# A nanobody against the HflX N-terminal domain of Micromonospora inaquosa

An aspartate, lying in a loop just past an arginine-rich helix, marks the site studied here on the GTPase HflX N-terminal domain-containing protein of Micromonospora inaquosa. The binder is a nanobody, numbered sequentially along its chain. Nothing is measured in a laboratory: structures and outcomes alike are computed predictions.

Target sequence: MLAGADVALVGLFSAKDKEFVSKLNLLASLVEAHGGQVVSRHVQRRGASSGGAGKMGDQFSRRALLSPGRAREVADACRRRGVDVAVFANPLTDHQRVVLKDMFGCFVMSGEDLR

Starting nanobody: QVQLQESGGGLVQAGGSLRLSCAASGNLSNIYRQGWYRQAPGKEREFVASILESGTTNYADSVKGRFTISRDNAKNTVYLQMNSLKPEDTAVYYCAVKLALSPNTLSFINYWGQGTQVTVSS

Computed backbone of the complex, before any changes:
């Protein structure tokens, strides 16, 4: 239940994913069905060619899902909008949930948690 | 169950200061977030500042460094100190309180004040 919550949607999608807007719309509907209000949406697109260059980003992304720069941008945006809950389109490990909560300063969950 | 009474709005010249107050009464158990929002004519309501039960504060970029939110728990009152005011800050300012409903879900009840007008002349 998310009744009365201001929600940011966050998603990491392949740069080749042509359906990411539809996936976010479905997530928004799920959040709204649980009583939440979507106040912002944040997307990172990842190309296939970035794998080698992301060694430091891979360790950070293992902990936080998003690249370091993008995670900071989204966290700042959430703070500036008074977001209560960030709902991710992606599955999150327990470790990622802890890291993201600390970084974002709000509750963090995945769309899977709403099912 | 919660009543909010705002005060401190008014007319001020650019560069001036105002202090808004929001006194809360009623069942104040489980406060999660207390904050200020504003709405200018013809615009959507926007977030200004909040203070969480933990004491953590957050500010919109447009007010950061100029506005300060604070809380007096003994009086159940939240303040917004607004310095270096600009004409763009002209809006109705609303106090809001968010109560957590359940530890098992992220569900809240939102209470809103009636709003107080802030007008900044150029």
């Amino acid at each position: 239940m998310l009744a009365g919550a201001d929600v940011a949607l966050v998603g990491l999608f392949s740069a080749k994913d042509k359906e990411f807007v539809s996936k976010l719309n479905l997530l928004a509907s799920l959040v709204e069905a649980h009583g939440g209000q979507v106040v912002s949406r944040h997307v990172q697109r990842r190309g296939a060619s970035s794998g080698g260059a992301g060694k430091m980003g891979d360790q950070f992304s293992r902990r936080a899902l998003l690249s370091p720069g993008r995670a900071r941008e989204v966290a700042d945006a959430c703070r500036r909008r008074g977001v209560d809950v960030a709902v991710f389109a992606n599955p999150l490990t327990d470790h990622q949930r802890v890291v993201l909560k600390d970084m974002f300063g709000c509750f963090v969950m995945s769309g899977e948690d709403l099912r | 169950q919660v009543q909010l009474q705002e005060s401190g709005g008014g007319l001020v010249q650019a560069g001036g200061s105002l202090r808004l107050s929001c006194a809360a009464s009623g069942n104040l158990s489980n406060i999660y977030r207390q904050g200020w929002y504003r709405q200018a004519p013809g615009k959507e309501r926007e977030f200004v500042a909040s203070i969480l039960e933990s004491g953590t504060t957050n500010y919109a970029d447009s007010v950061k460094g100029r506005f300060t939110i604070s809380r007096d728990n003994a009086k159940n009152t939240v303040y917004l100190q607004m310095n270096s005011l600009k004409p763009e800050d002209t809006a109705v300012y609303y106090c809001a309180v968010k109560l957590a409903l359940s530890p098992n879900t992220l569900s809240f009840i939102n209470y809103w004040g009636q709003g107080t007008q802030v007008t900044v002349s150029s």

Initially, the binder's R33 and K98 form salt bridges with that aspartate, target D84. The binder's CDR3 loop follows the target's N-terminus, while its framework residues F47 and D61 meet the end of the helix. Each variant is built on the current lead, the best design so far, and compared with it.

## L106D

Binder L106, in CDR3, lies against target L2, V85 and F107 and shares a backbone hydrogen bond with M1. In terms of predicted binding, L106D is a large step backward. The variant has no reliable bound arrangement, probably because a carboxylate must shed water to enter this hydrophobic patch and finds no compensating charge.

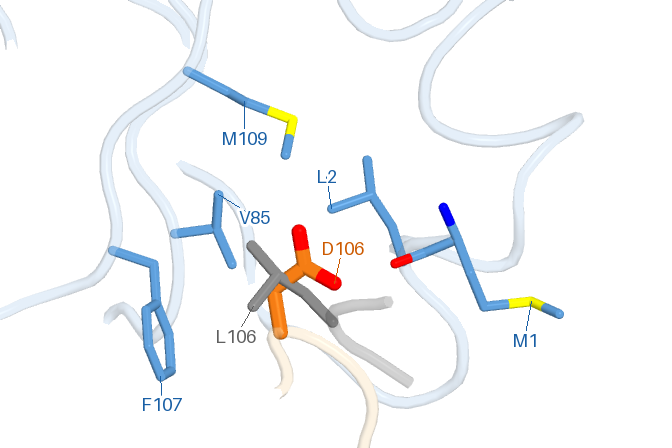
L106D beside target M1, L2, V85, F107 and M109, with the old side chain gray, the new one orange and target residues blue. Only one of the repeated predictions is pictured each time, with dashes for its possible hydrogen bonds; the text counts only contacts that most of the models share.

## N58D

Binder N58, in CDR2, rests against target R79 in the helix. N58D is expected to raise affinity, and the variant becomes the current lead. D58 touches the same arginine without forming a salt bridge. A small polar group plausibly suits this charged surface, but the contacts do not explain the gain.

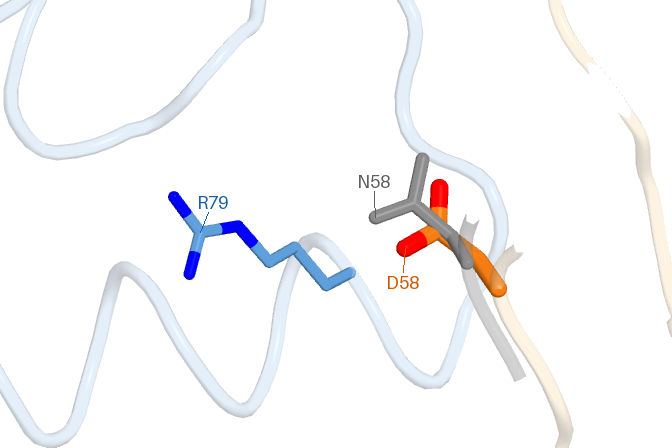
N58D next to target R79.

## S102I

Binder S102, in CDR3, makes no lasting contact with the target. S102I is estimated to diminish binding sharply. Isoleucine makes none either, so the contacts offer no explanation; its branched side chain may disturb the loop's shape.

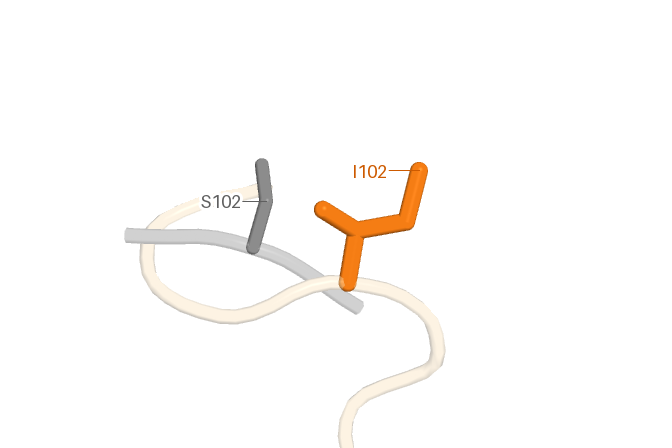
S102I, with no target residue near enough to draw.

## Y59P

Binder Y59, in CDR2, only grazes target R80. With Y59P, the binder is predicted to bind far less avidly than the current lead. No convincing complex emerges. Proline restricts the backbone and removes an amide hydrogen, which may distort the segment carrying binder D58 and D61.

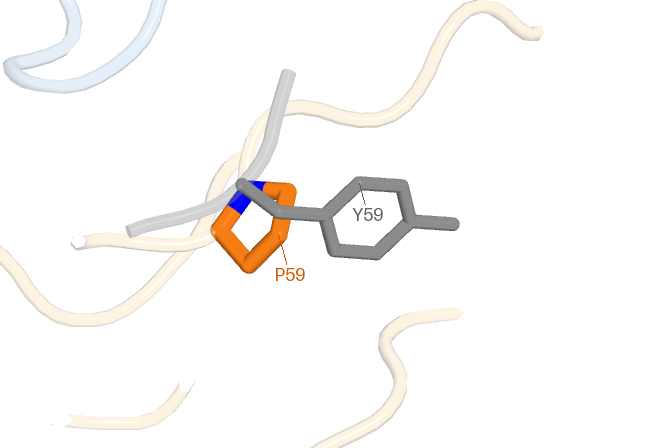
Y59P, with no target residue within drawing range.

## S107W

Binder S107, in CDR3, hydrogen-bonds to the backbone of target M1 and touches A3. The S107W variant is likely a much poorer binder. Its placement on the target becomes uncertain. Tryptophan removes the hydroxyl and may be too bulky where the two chains run so close.

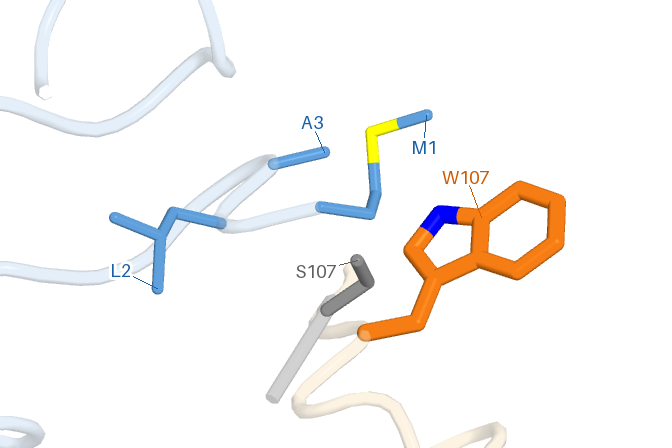
S107W beside target M1, L2 and A3.

## F108I

Binder F108, in CDR3, shares a backbone hydrogen bond with target A3 and covers G4, A5 and D84. For modelled binding, F108I is a major setback. No dependable binding position is found. Isoleucine is also hydrophobic, so the flat ring itself probably matters, spreading over small target residues as a branched chain cannot.

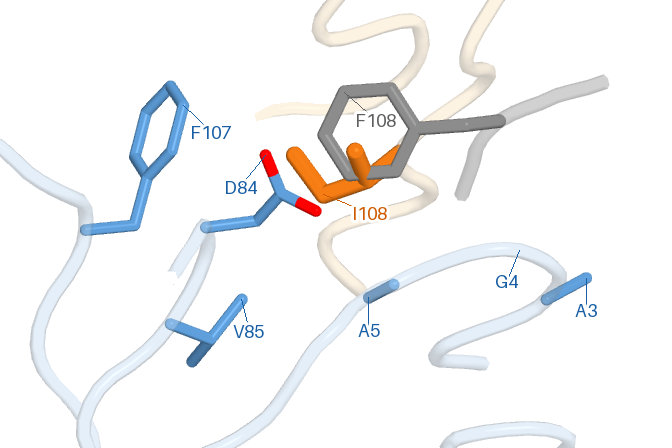
F108I among target A3, G4, A5, D84, V85 and F107.

## R33N

Binder R33, in CDR1, forms a salt bridge with target D84, hydrogen-bonds to the V83 backbone and leans on G82. R33N is expected to lower affinity greatly. The variant cannot be placed with confidence. Short, neutral asparagine presumably lacks both the reach and the charge to engage this loop.

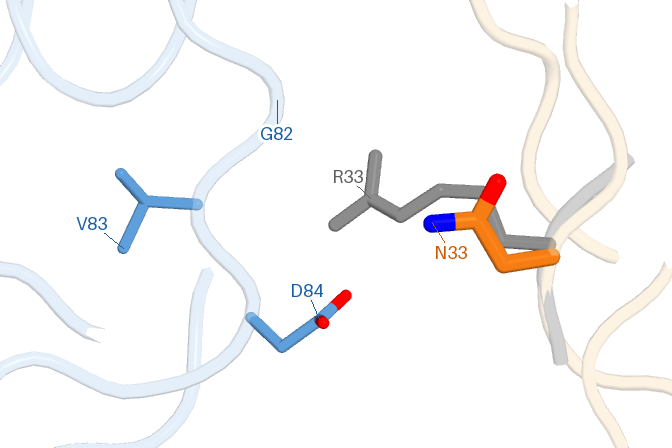
R33N near target G82, V83 and D84, with the variant laid onto the earlier design's pose.

## L106K

Binder L106 sits on target L2, V85 and F107 in the current lead. L106K is estimated to weaken binding severely. Again no trustworthy complex forms. With charges of both signs faring badly, the likely problem is burying any charge in this nonpolar patch.

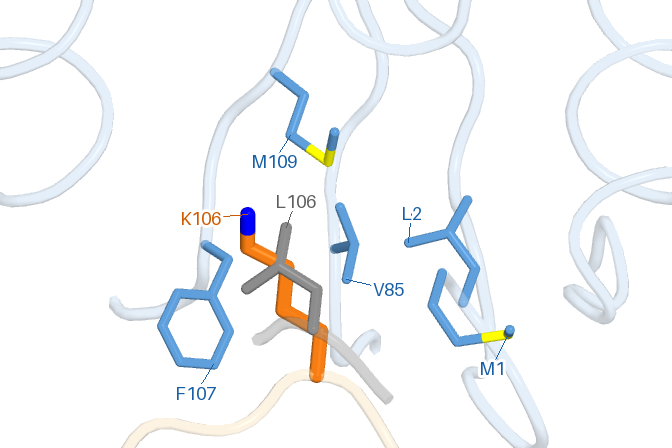
L106K beside target M1, L2, V85, F107 and M109.

## D58F

Binder D58 lies against target R79. The D58F variant is predicted to bind much less avidly than the current lead. Phenylalanine still touches R79, so no lost contact explains the drop. Aromatic rings can stack on arginine, but a bulky nonpolar group seems ill suited here.

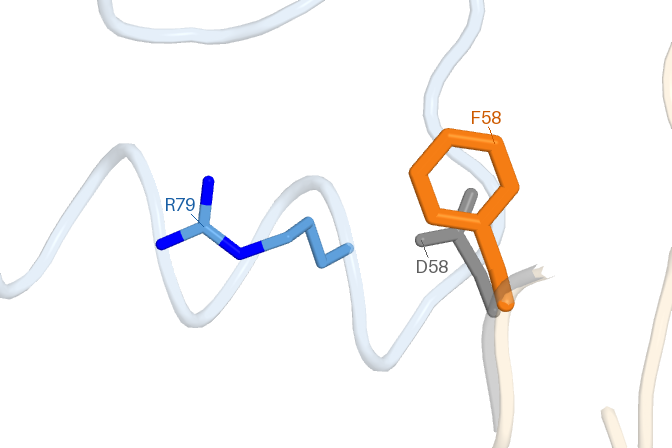
D58F next to target R79.

## Y32L

Binder Y32, in CDR1, contacts target D84 and F107. Y32L likely makes a far poorer binder. The variant has no well-defined place on the target. Tyrosine's ring and hydroxyl plausibly suit a boundary between aromatic and charged residues, and leucine offers neither.

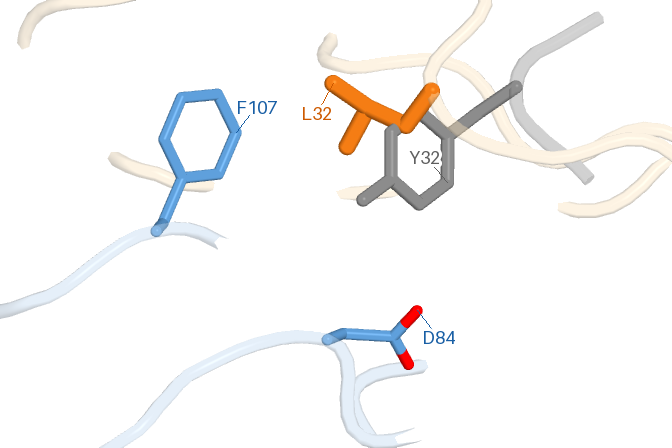
Y32L beside target D84 and F107.

## F108S

Binder F108 spans target G4, A5 and D84, its backbone bonded to A3. In predicted binding, F108S is a long step backward. The bound arrangement is no longer reliable. Serine could make the same backbone bond, which suggests that the bond needs the ring's packing to support it.

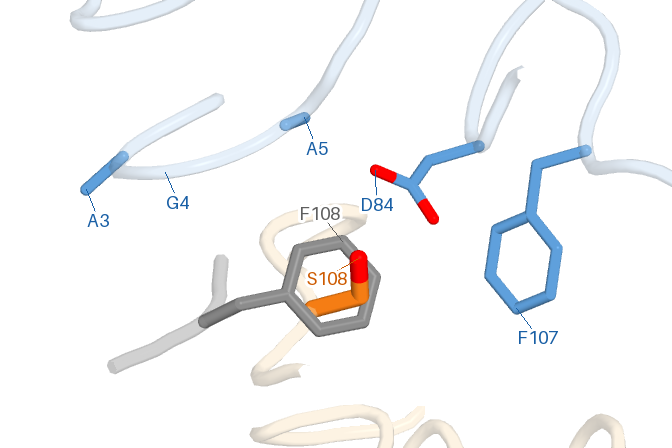
F108S among target A3, G4, A5, D84 and F107.

## D58Q

Binder D58 contacts target R79. D58Q is expected to leave affinity about the same, and the current lead keeps aspartate. Glutamine also touches R79, while binder R33 gains a hydrogen bond to the target G82 backbone. Negative charge thus appears dispensable. Both polar replacements suit the position better than phenylalanine, though asparagine's weaker showing remains unexplained.

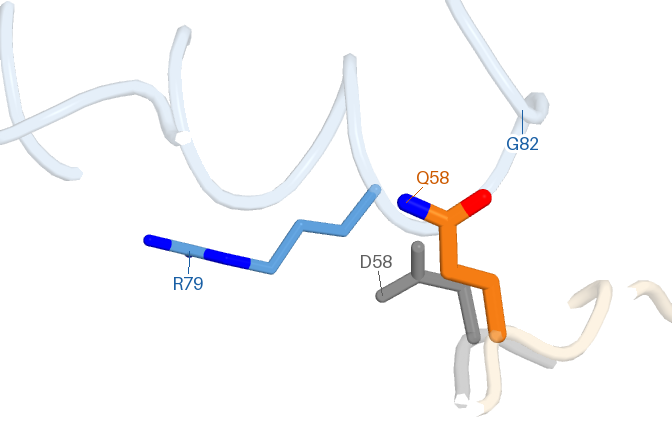
D58Q with target R79 and G82.

## Y32T

Binder Y32 rests on target D84 and F107. Y32T is estimated to diminish binding steeply. No credible complex results. Threonine has a hydroxyl but little reach; together with the leucine variant, this points to a need for the large aromatic ring.

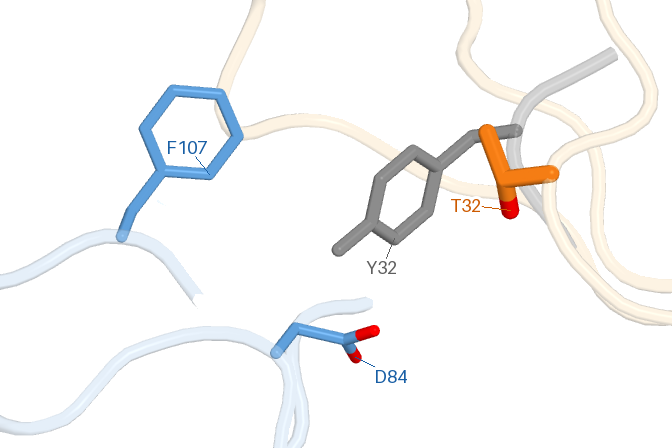
Y32T beside target D84 and F107.

## F108R

Binder F108 pairs its backbone with target A3 and lies across G4, A5 and D84. With F108R, the binder is predicted to bind far less avidly than the current lead. The variant finds no secure position, despite the acidic D84 nearby. That aspartate already pairs with binder R33 and K98, and a flexible cation probably cannot replace the ring's packing.

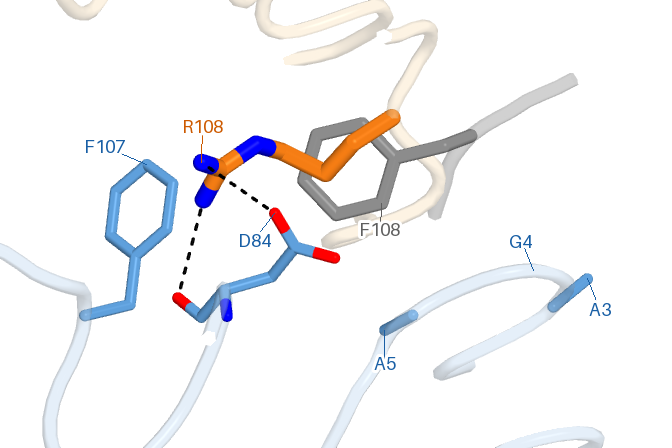
F108R among target A3, G4, A5, D84 and F107.

## T57L

Binder T57, in CDR2, has no persistent target contact. The T57L variant is likely a better binder and becomes the current lead, retaining D58. Leucine also stays clear of the target, but binder R33 gains a hydrogen bond to the target G82 backbone. That bond also appears with D58Q without a net benefit, so the cause is uncertain; leucine may help settle CDR2.

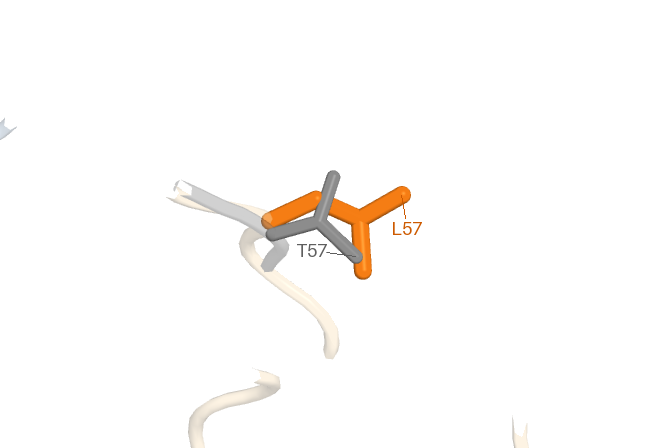
T57L, with no target residue close enough to draw.

## L106P

Binder L106 touches target L2, V85 and F107, with a backbone hydrogen bond to M1. In terms of predicted binding, L106P is an improvement, and it joins L57 and D58 in the current lead. Proline gives up the hydrogen bond, keeps the hydrophobic contacts and adds target M109. Unlike aspartate or lysine, it is nonpolar, and its ring may also hold CDR3 in a suitable shape.

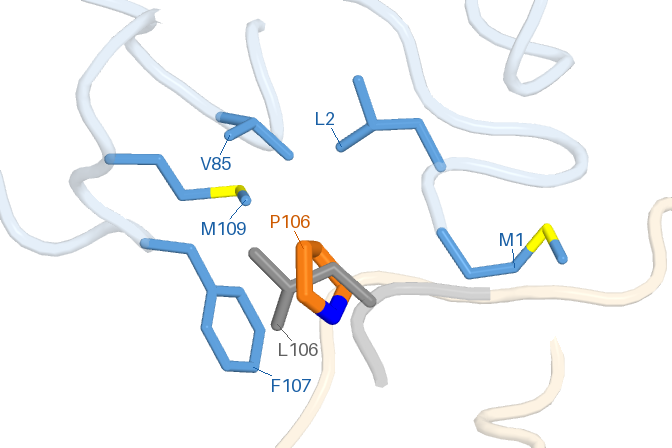
L106P beside target M1, L2, V85, F107 and M109.

## N104G

Binder N104, in CDR3, just brushes target F107. N104G is expected to leave affinity essentially unchanged and is not carried forward. Glycine remains at the fringe of F107, while binder P106 loses its contact with target M109. Neither the asparagine side chain nor that contact seems essential.

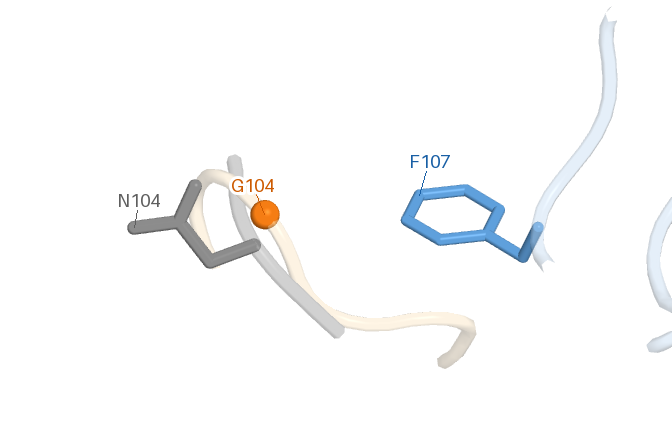
N104G near target F107.

## The resulting design

The best design carries T57L, N58D and L106P. It is predicted to bind far better than the starting nanobody, with a confidently modelled interface.

Final nanobody: QVQLQESGGGLVQAGGSLRLSCAASGNLSNIYRQGWYRQAPGKEREFVASILESGTLDYADSVKGRFTISRDNAKNTVYLQMNSLKPEDTAVYYCAVKLALSPNTPSFINYWGQGTQVTVSS

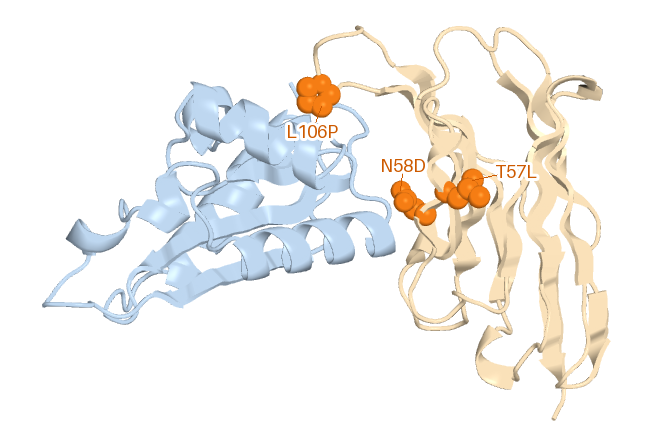
The whole final complex, with the target pale blue, the binder pale orange and side chains that differ from the start as orange spheres.

## What this target wants from a binder

Around target D84, the predictions favor a long cation at binder position 33, with the aromatic rings of Y32 and F108 alongside. Every replacement tried at these positions is strongly disfavored. On the hydrophobic patch of target L2, V85 and F107, they favor a nonpolar residue at binder 106, proline above leucine, and reject charge of either sign.

Against the target's N-terminal backbone, small, polar binder S107 is preferred to tryptophan. Beside target R79, aspartate or glutamine is favored at binder 58, and phenylalanine is best avoided. Binder F47 and D61 at the helix, K98 at D84 and G4, and N110 at G4 also form the modelled interface, though no variant tests them.

Positions with little or no target contact count too. Within the binder, the predictions favor leucine at 57, tolerate glycine at 104, and warn against proline at 59 and isoleucine at 102.